Scientist: This site on a GrpB family protein combines a cleft rich in lysine and arginine with exposed hydrophobic patches, so a binder has to deal with both charge and grease. We start with a 73-residue minibinder.

Target: MTDHLQPKNWPAWATESVQIVEANPMWGSLAQEEIRQLRDRLLQLNIHRFEHIGSTSIPGLPAKPVIDLMAEVQSWDDMDLIADQLNPVGWNYVPPELDGREYRRFWVRVKDGKRAVHLHLMRPEELRWDRQIQFRDVLRQRPDLVEVYAALKVKLADENQNDREAYTTAKTEFILKVLDEGI

Starting binder: QPVYDIEEMTLGQRISAVLALLKQPSSEERRRQIRSAFRQMVGDDDFDDDDDDGYDEYIENPPEFFEELLRSL

Predicted structure:
């Protein structure tokens, strides 16, 4: 039991954000409120396409309480202007040097110490935009697939899991199969 | 001695500290570990995408991982 000592000042969201919780029916309305606020603040930058994506956008799916939003931006050159709008209201930019994903610009906000909101900024024509919509929309219509995916997510979250790599691979294969076959 | 007490940092301060680690010369494996630990810390490791992140190394204690690295700066 050598790893049970935790830094006492570590924010609860940082240590508890890895825990899968039961689906919360309010996640959809919370995401729409976050989108409304973002749309208002970013209107003058011509950023108005927003979508709720990821596990919290799929009814009935257990998930980490992380609301994933994506928005379309025309150019990365506006990032300083976006930061002027988002920094004052608690958004934190994760630069690509840290994030390591060239297809997006990543922002994180923590609310109430327990909930994270992630904003994925993407350029027009980014193929991952349609992939996220498709994955969400297929699972919204397929409770049987939600049950399969939930089981994978729960296995990955089990801290006693001995075969994390196999379940991570199975999760990736599930996502690819949904996207390729619409299953 | 260490200026970086991650327990008392805001998320923005933690991002700045981790960026400082990435500016140091390091192997690609170390950079992947740093990014993986950060994704776990903010909850991005559960994101539903088809990118091949399946080989990200699981970091058992991300706060301790970062604190040890930051002390070595």
């Amino acid at each position: 039991m050598t790893d049970h000592l935790q830094p006492k000042n570590w924010p609860a969201w940082a240590t508890e954000s890895v825990q899968i919780v039961e689906a919360n029916p309010m996640w959809g309305s919370l995401a729409q409120e976050e989108i409304r606020q973002l749309r208002d603040r970013l209107l003058q930058l011509n950023i108005h396409r927003f979508e709720h994506i990821g596990s919290t956008s799929i009814p009935g799916l257990p998930a980490k309480p992380v609301i994933d939003l994506m928005a379309e931006v025309q150019s990365w050159d506006d990032m300083d202007l976006i930061a002027d709008q988002l920094n004052p209201v608690g958004w934190n930019y994760v630069p690509p040097e840290l994030d390591g994903r060239e297809y997006r610009r990543f922002w994180v906000r923590v609310k109430d110490g327990k909930r994270a909101v992630h904003l994925h900024l993407m350029r027009p024509e980014e193929l991952r935009w349609d992939r996220q919509i498709q994955f969400r929309d297929v699972l919204r219509q397929r409770p049987d697939l939600v049950e399969v995916y939930a089981a994978l997510k729960v296995k990955l979250a089990d801290e006693n899991q001995n075969d994390r790599e196999a379940y991570t691979t199975a999760k990736t294969e599930f996502i690819l199969k949904v996207l390729d076959e619409g299953i | 001695q260490p200026v970086y007490d991650i327990e008392e940092m805001t998320l923005g301060q933690r991002i700045s500290a981790v960026l400082a680690l990435l500016k140091q010369p390091s192997s690609e494996e170390r950079r992947r570990q740093i990014r993986s630990a950060f994704r776990q810390m903010v909850g991005d490791d559960d994101f539903d995408d088809d990118d091949d992140d399946g080989y990200d190394e699981y970091i058992e204690n991300p706060p301790e991982f970062f604190e040890e690295l930051l002390r070595s700066l």

Colleague: All the structures and outcomes here are computed, not measured. The binder's first two helices lie against target Trp13, Val94 and Leu98, while its acidic loop, including Asp44 through Asp51, runs through the cleft. Each step edits the working design, the best binder so far, and edits carry forward only when I say so.

Scientist: What does R35E do to affinity?

Colleague: Predicted affinity falls sharply. Arg35, in the binder's second helix, hydrogen-bonds to the backbone of target Glu97 and Leu98 and lies against Leu98 and Gly100. Glutamate hardly reaches them, and the binder shifts. It cannot donate those bonds, and its charge probably suits this acidic stretch poorly.

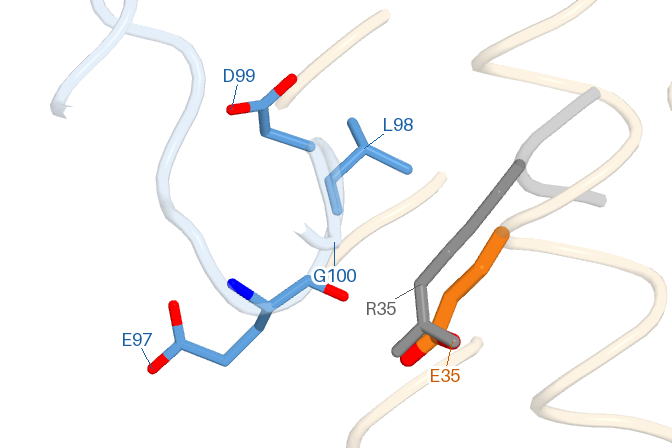
R35E beside target Glu97, Leu98, Asp99 and Gly100, with the old side chain gray, the new one orange and target residues blue. Dashes in these pictures mark polar contacts in a single prediction; the text goes by what most predictions agree on, which may be fewer bonds.

Scientist: Do E7N, R35F, D45N and D49L together damage binding?

Colleague: They do; predicted binding suffers badly. Binder Phe35 still touches target Glu97 and Leu98, but without hydrogen bonds, and Asn7 slips away from target Asn9. In the binder's loop, Asn45 gives up the salt bridge to target Lys64, and Leu49 trades one with Arg101 for packing on Gln132, Phe135 and Ile175. The lost polar bonds may outweigh that packing.

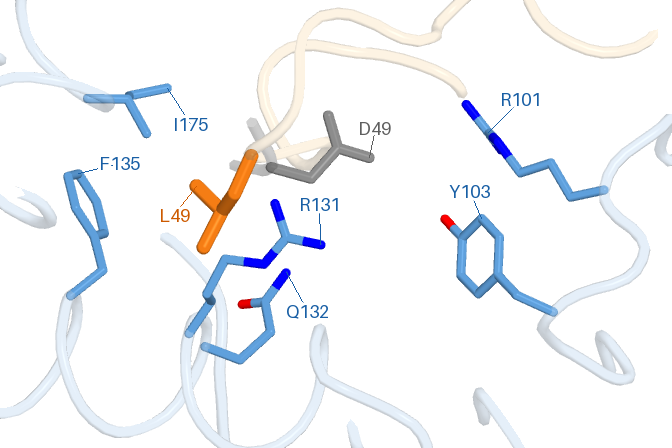
D49L among target Arg101, Tyr103, Arg131, Gln132, Phe135 and Ile175.

Scientist: True or false: combining L19V, R35L, R39K and E67L strengthens binding.

Colleague: False; predicted binding is far weaker, with no reliable pose to inspect. Beforehand, binder Leu19 rests on target Pro95 and Leu98, Arg35 and Arg39 bond to the backbone from Glu97 to Asp99, and Glu67 only grazes the target. Disturbing several holds on one patch may be the cause.

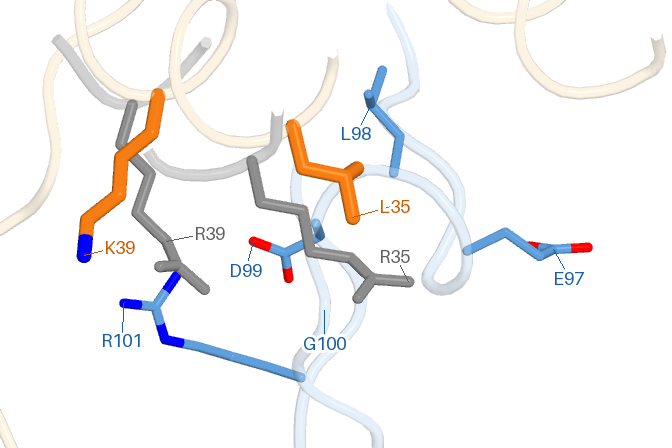
R35L and R39K beside target Glu97 through Arg101.

Scientist: Does D46P give the target a stronger partner?

Colleague: No, a weaker one in the model. Binder Asp46 forms salt bridges with target Lys153 and Lys171 and a backbone bond to Lys171. Proline has only a backbone bond to Gln132, and neighboring Asp45 loses target Lys64 as the pose moves. The missing charge could matter, but so could proline's rigid ring.

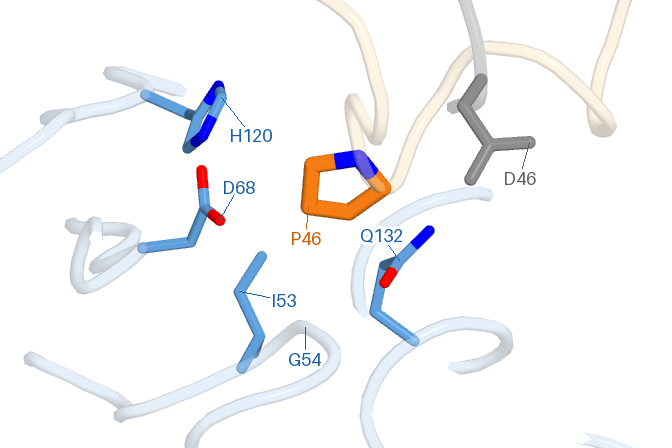
D46P near target Ile53, Gly54, Asp68, His120 and Gln132, with the old binder overlaid on the new pose.

Scientist: Suppose I say that E8K, R14V, V18W and D50E together would impair recognition. True?

Colleague: Not true; recognition is predicted to improve, and this becomes the working design. In the binder's first helix, Val14 gives up arginine's contact with target Trp10, while Trp18 keeps Leu98 and adds Leu5. Binder Glu50 retains the bridge to target Arg131 and packs on Ile175 as well as Leu176. Binder residue 8 has no lasting contact either way. The pose also shifts, so no single edit can take the credit.

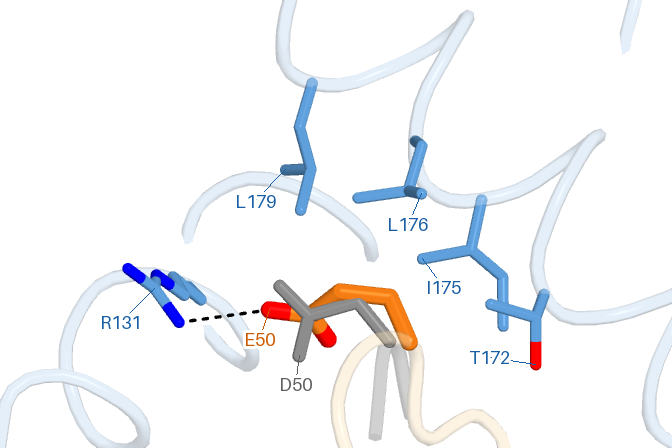
D50E beside target Arg131, Thr172, Ile175, Leu176 and Leu179.

Scientist: How do G43Y, I59T, F65R and F66H affect affinity?

Colleague: Predicted affinity drops steeply. Binder Tyr43 gains a hydrogen bond to target Asp99 and packing on Phe106. However, binder Thr59 and Arg65 lose their predecessors' contacts with target Thr169 and Lys155, and His66 keeps Glu173 but loses Ala170. Removing hydrophobic side chains in and near the binder's third helix may cost packing, and replacing glycine may strain the loop.

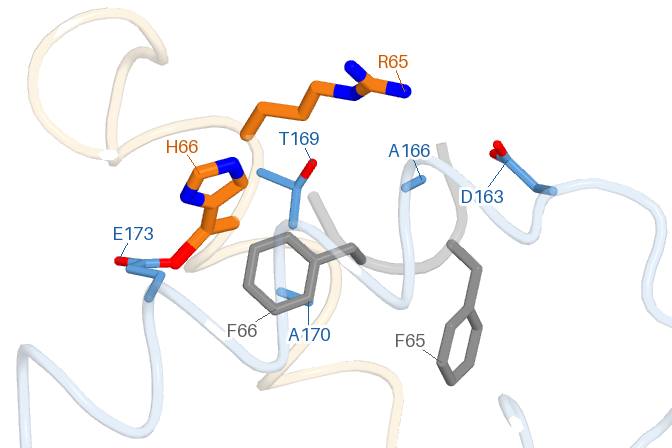
F66H and F65R near target Ala166, Thr169, Ala170 and Glu173, with the old binder overlaid on the new pose.

Scientist: Does D52E harm binding?

Colleague: It doesn't; predicted binding is stable. Either acid at this binder loop position only brushes target Arg101, so the extra methylene appears to change little.

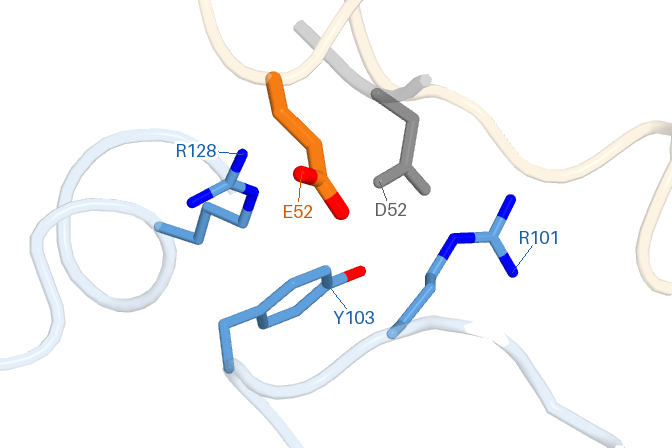
D52E near target Arg101, Tyr103 and Arg128.

Scientist: True or false: the set R39P, M41A, D44A and P63E tightens binding.

Colleague: False; binding is predicted to be much weaker, and no trustworthy pose emerges. The edits remove binder Met41's packing on target Trp10 and Trp13, and Asp44's bridges to Arg101 and Arg104. Proline at 39 could also break the binder's second helix, while its Pro63 has little contact to lose. I can't separate these effects.

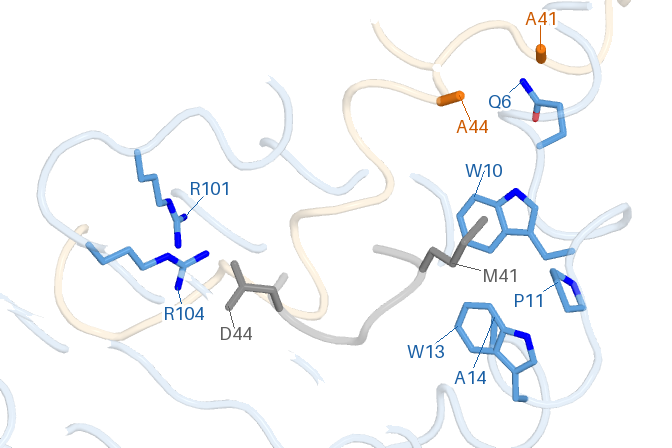
D44A and M41A near target Trp10, Trp13, Arg101 and Arg104, with the variant overlaid on the earlier pose.

Scientist: Does L11V make a stronger partner?

Colleague: No, an equivalent one by prediction. Leu11, in the binder's first helix, nestles against target Trp13, Asn92, Val108 and Val110. Valine keeps all but Val108 in a shifted pose, suggesting that a smaller aliphatic group is enough.

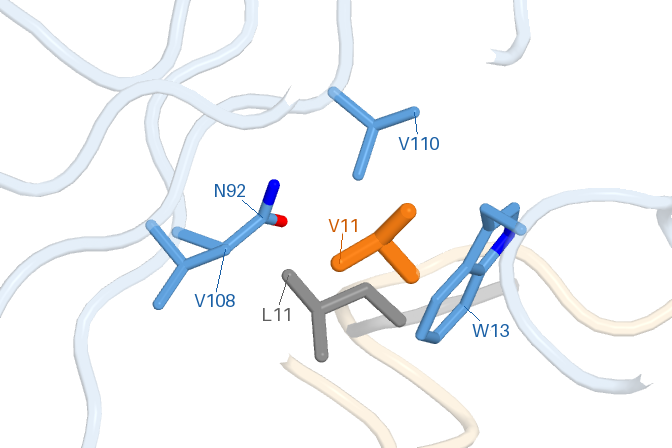
L11V among target Trp13, Asn92, Val108 and Val110.

Scientist: L22Y, R32H, Q33A and Q40S together would impair recognition. Is that true?

Colleague: True, predicted recognition is impaired. Binder Tyr22 keeps leucine's contact with target Leu98 and adds Glu97, but Ser40 loses glutamine's packing on Trp10. Binder positions 32 and 33 make little or no contact to begin with. The pose moves and binder Ile6 leaves target His4 and Asn9, though no contact clearly explains the decline.

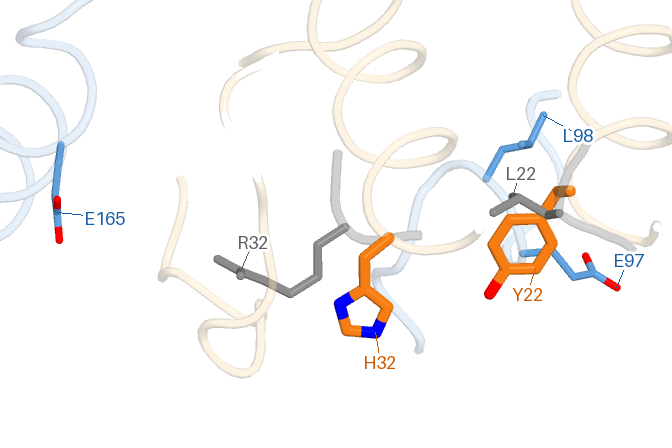
L22Y and R32H with target Glu97, Leu98 and Glu165.

Scientist: What is the effect of L22R, R39S, Q40E and F47I on affinity?

Colleague: Predicted affinity decreases greatly. Binder Arg22 swaps packing on target Leu98 for a bridge to Glu97, Ser39 makes no lasting contact, and Glu40 stays on Trp10. In the cleft, binder Phe47 lies against target Ile53, Asp68, His120 and Gln132, whereas isoleucine keeps only Gln132. Losing the ring's broad surface is a plausible contributor.

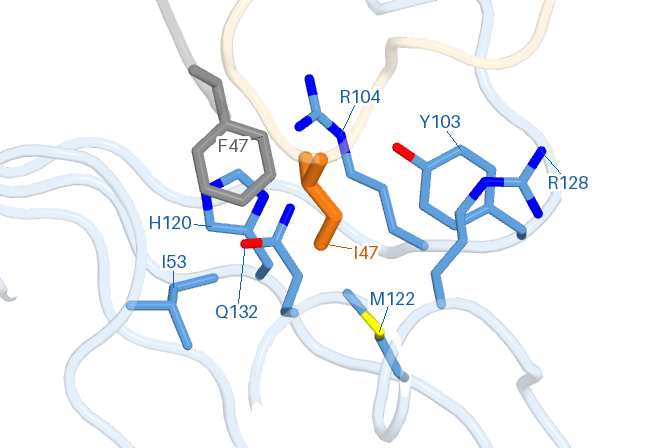
F47I near target Ile53, His120, Met122 and Gln132, with the old binder overlaid on the new pose.

Scientist: Do E7K, D46A, E50V and L69V damage binding?

Colleague: They don't; modelled binding holds steady. Binder Ala46 loses target Lys64, Lys153 and Lys171 but meets Asp68 and Gln132, and Val50 loses the Arg131 bridge. Binder Lys7 stays on target Asn9, Val69 gains Tyr167 and Ala170, and Phe47 finds Met70, Tyr103 and Met122. New packing may offset the lost bridges. It also suggests that proline's earlier cost involved more than charge.

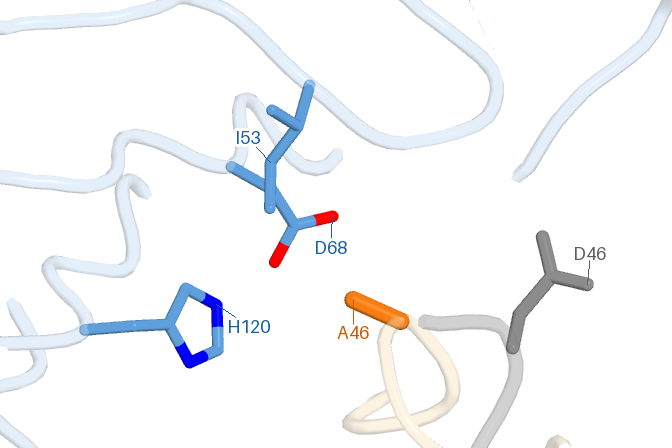
D46A near target Ile53, Asp68 and His120, with the old binder overlaid on the new pose.

Scientist: True or false: W18A strengthens binding.

Colleague: True, predicted binding improves, and the working design now carries Ala18. Alanine gives up tryptophan's contact with target Leu5 but still touches Leu98. Elsewhere, binder Val14 settles on target Trp13, Met41 gains a backbone bond to Ser17, and Asp48 bridges to Lys153. Less bulk may let the binder seat better, so the earlier gain may have come despite the tryptophan.

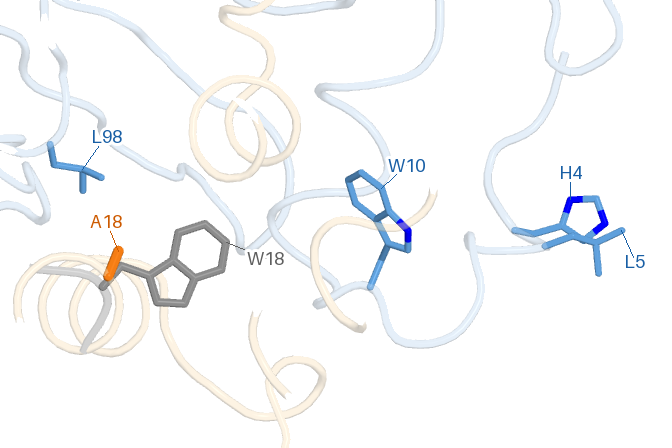
W18A near target His4, Leu5, Trp10 and Leu98.

Scientist: Do I6L, E7A, R32K and E50D give a stronger partner?

Colleague: No, the prediction is about the same. Binder Leu6 loosens on target Pro11, Ala7 keeps Asn9 but loses Trp10, and residue 32 stays out of contact. Binder Asp50 holds target Arg131 and Leu176 as glutamate does, so either length seems acceptable.

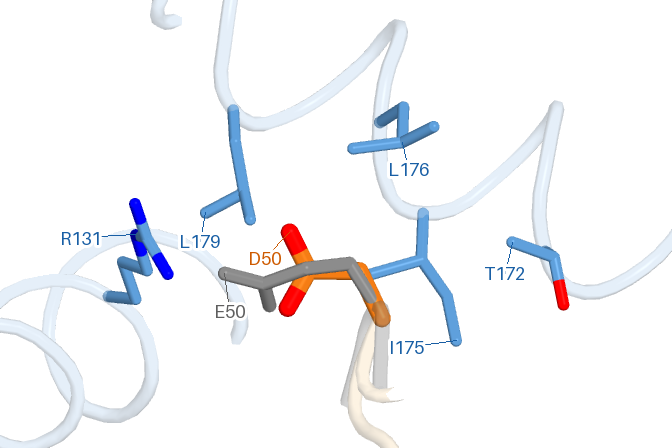
E50D beside target Arg131, Thr172, Ile175, Leu176 and Leu179.

Scientist: I propose that L11I, F38E, F47I and D48E would impair recognition. True?

Colleague: True, predicted recognition is severely impaired, with no dependable pose. Besides altering binder Leu11 and Phe47, this puts a charge where Phe38 covers target Val94 and Leu98. It also lengthens binder Asp48, which hydrogen-bonds to target Ser55 and Tyr149 and pairs with Lys153. Such a close network may not accommodate glutamate, although that edit isn't isolated.

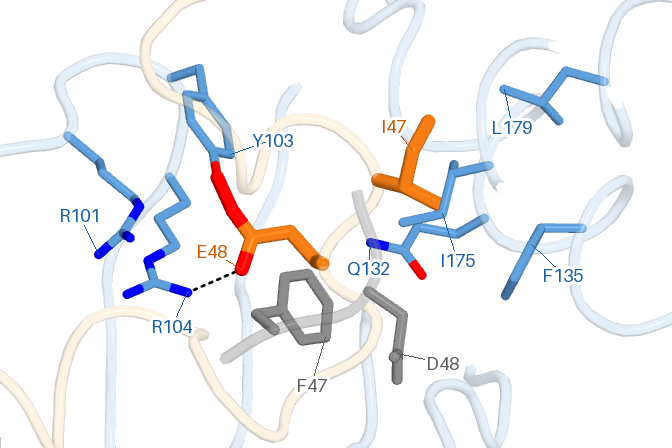
D48E and F47I near target Arg101, Tyr103, Arg104, Gln132 and Phe135.

Scientist: What happens to affinity with T10K, L11W, R35D and F47S?

Colleague: Predicted affinity falls a long way. Binder Lys10 gains target Pro11, and Trp11 spreads over Trp10, Pro11, Trp13 and Ala14 but leaves Val108 and Val110. Binder Asp35 loses hold of target Glu97 and Leu98, and Ser47 only skims the phenylalanine's pocket. Those losses probably outweigh the added surface.

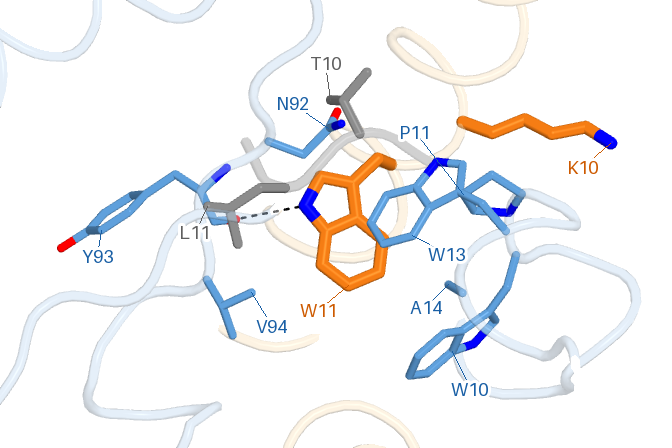
L11W and T10K near target Trp10, Pro11, Trp13 and Asn92, with the old binder overlaid on the new pose.

Scientist: Does D44R hurt binding?

Colleague: It does; predicted binding suffers. Binder Asp44 bridges target Arg101 and Arg104 and touches Phe106, though it also sits near acidic Asp68 and Asp99. Arginine has only a backbone bond to target Lys64, and binder Asp45 loses its bridge to that lysine. The target's arginines appear to matter more here than its acids.

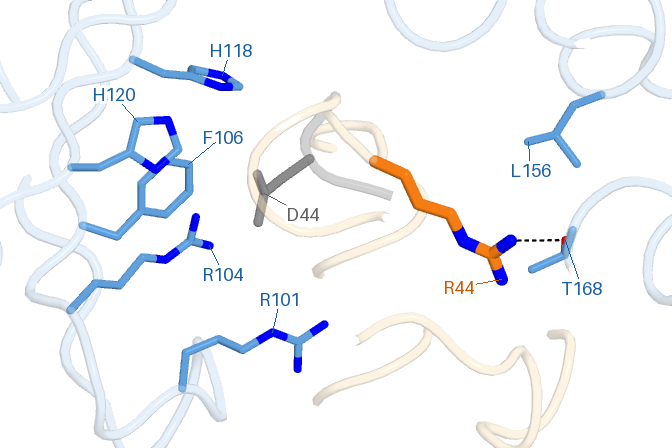
D44R near target Arg101, Arg104, Phe106, His118 and His120.

Scientist: True or false: D44M improves binding.

Colleague: False; predicted binding gets weaker. Binder Met44 packs on target Asp99 and Phe106 and avoids the like-charge repulsion, but forms neither arginine bridge. Since neutral and positive replacements both do worse, the negative charge is probably what counts.

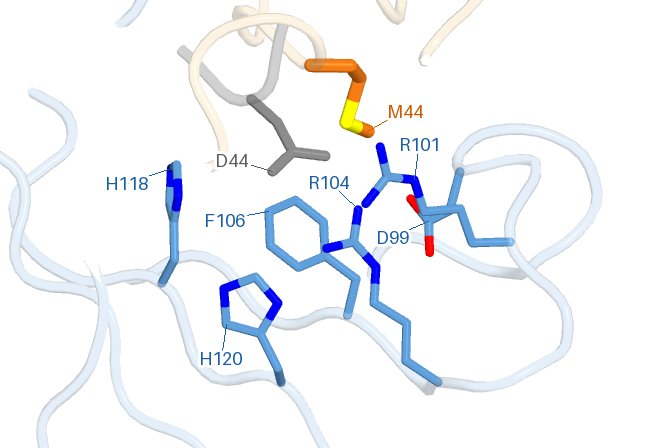
D44M near target Asp99, Arg101, Arg104 and Phe106.

Scientist: Which design is best overall, and what does this target want?

Colleague: The best carries E8K, R14V, V18A and D50E relative to the start. It is predicted to bind better, with a confidently modelled interface.

Final binder: QPVYDIEKMTLGQVISAALALLKQPSSEERRRQIRSAFRQMVGDDDFDDEDDDGYDEYIENPPEFFEELLRSL

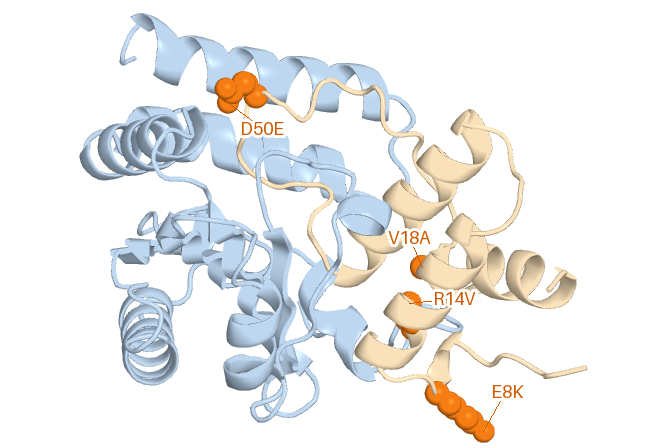
The final complex, with the target pale blue, the binder pale orange and side chains that differ from the start as orange spheres.

Colleague: The predictions favor an acidic loop in the cleft and compact hydrophobic packing beside it. Single edits give the clearest guidance for the binder: arginine at 35 for the backbone of target Glu97, aspartate at 44 for Arg101 and Arg104, alanine over tryptophan at 18 against Leu98, and leucine or valine at 11 against Trp13.

Grouped edits suggest, less firmly, keeping binder Phe38 on target Val94 and Leu98, Met41 on Trp10 and Trp13, Phe47 against Ile53 and His120, and Asp48 bonded to Ser55 and Tyr149. Binder positions 7, 50 and 52 look more forgiving. The predictions argue against reversing the charge at 35, removing it at 44, putting proline at 46, or adding bulk merely to touch more of the target.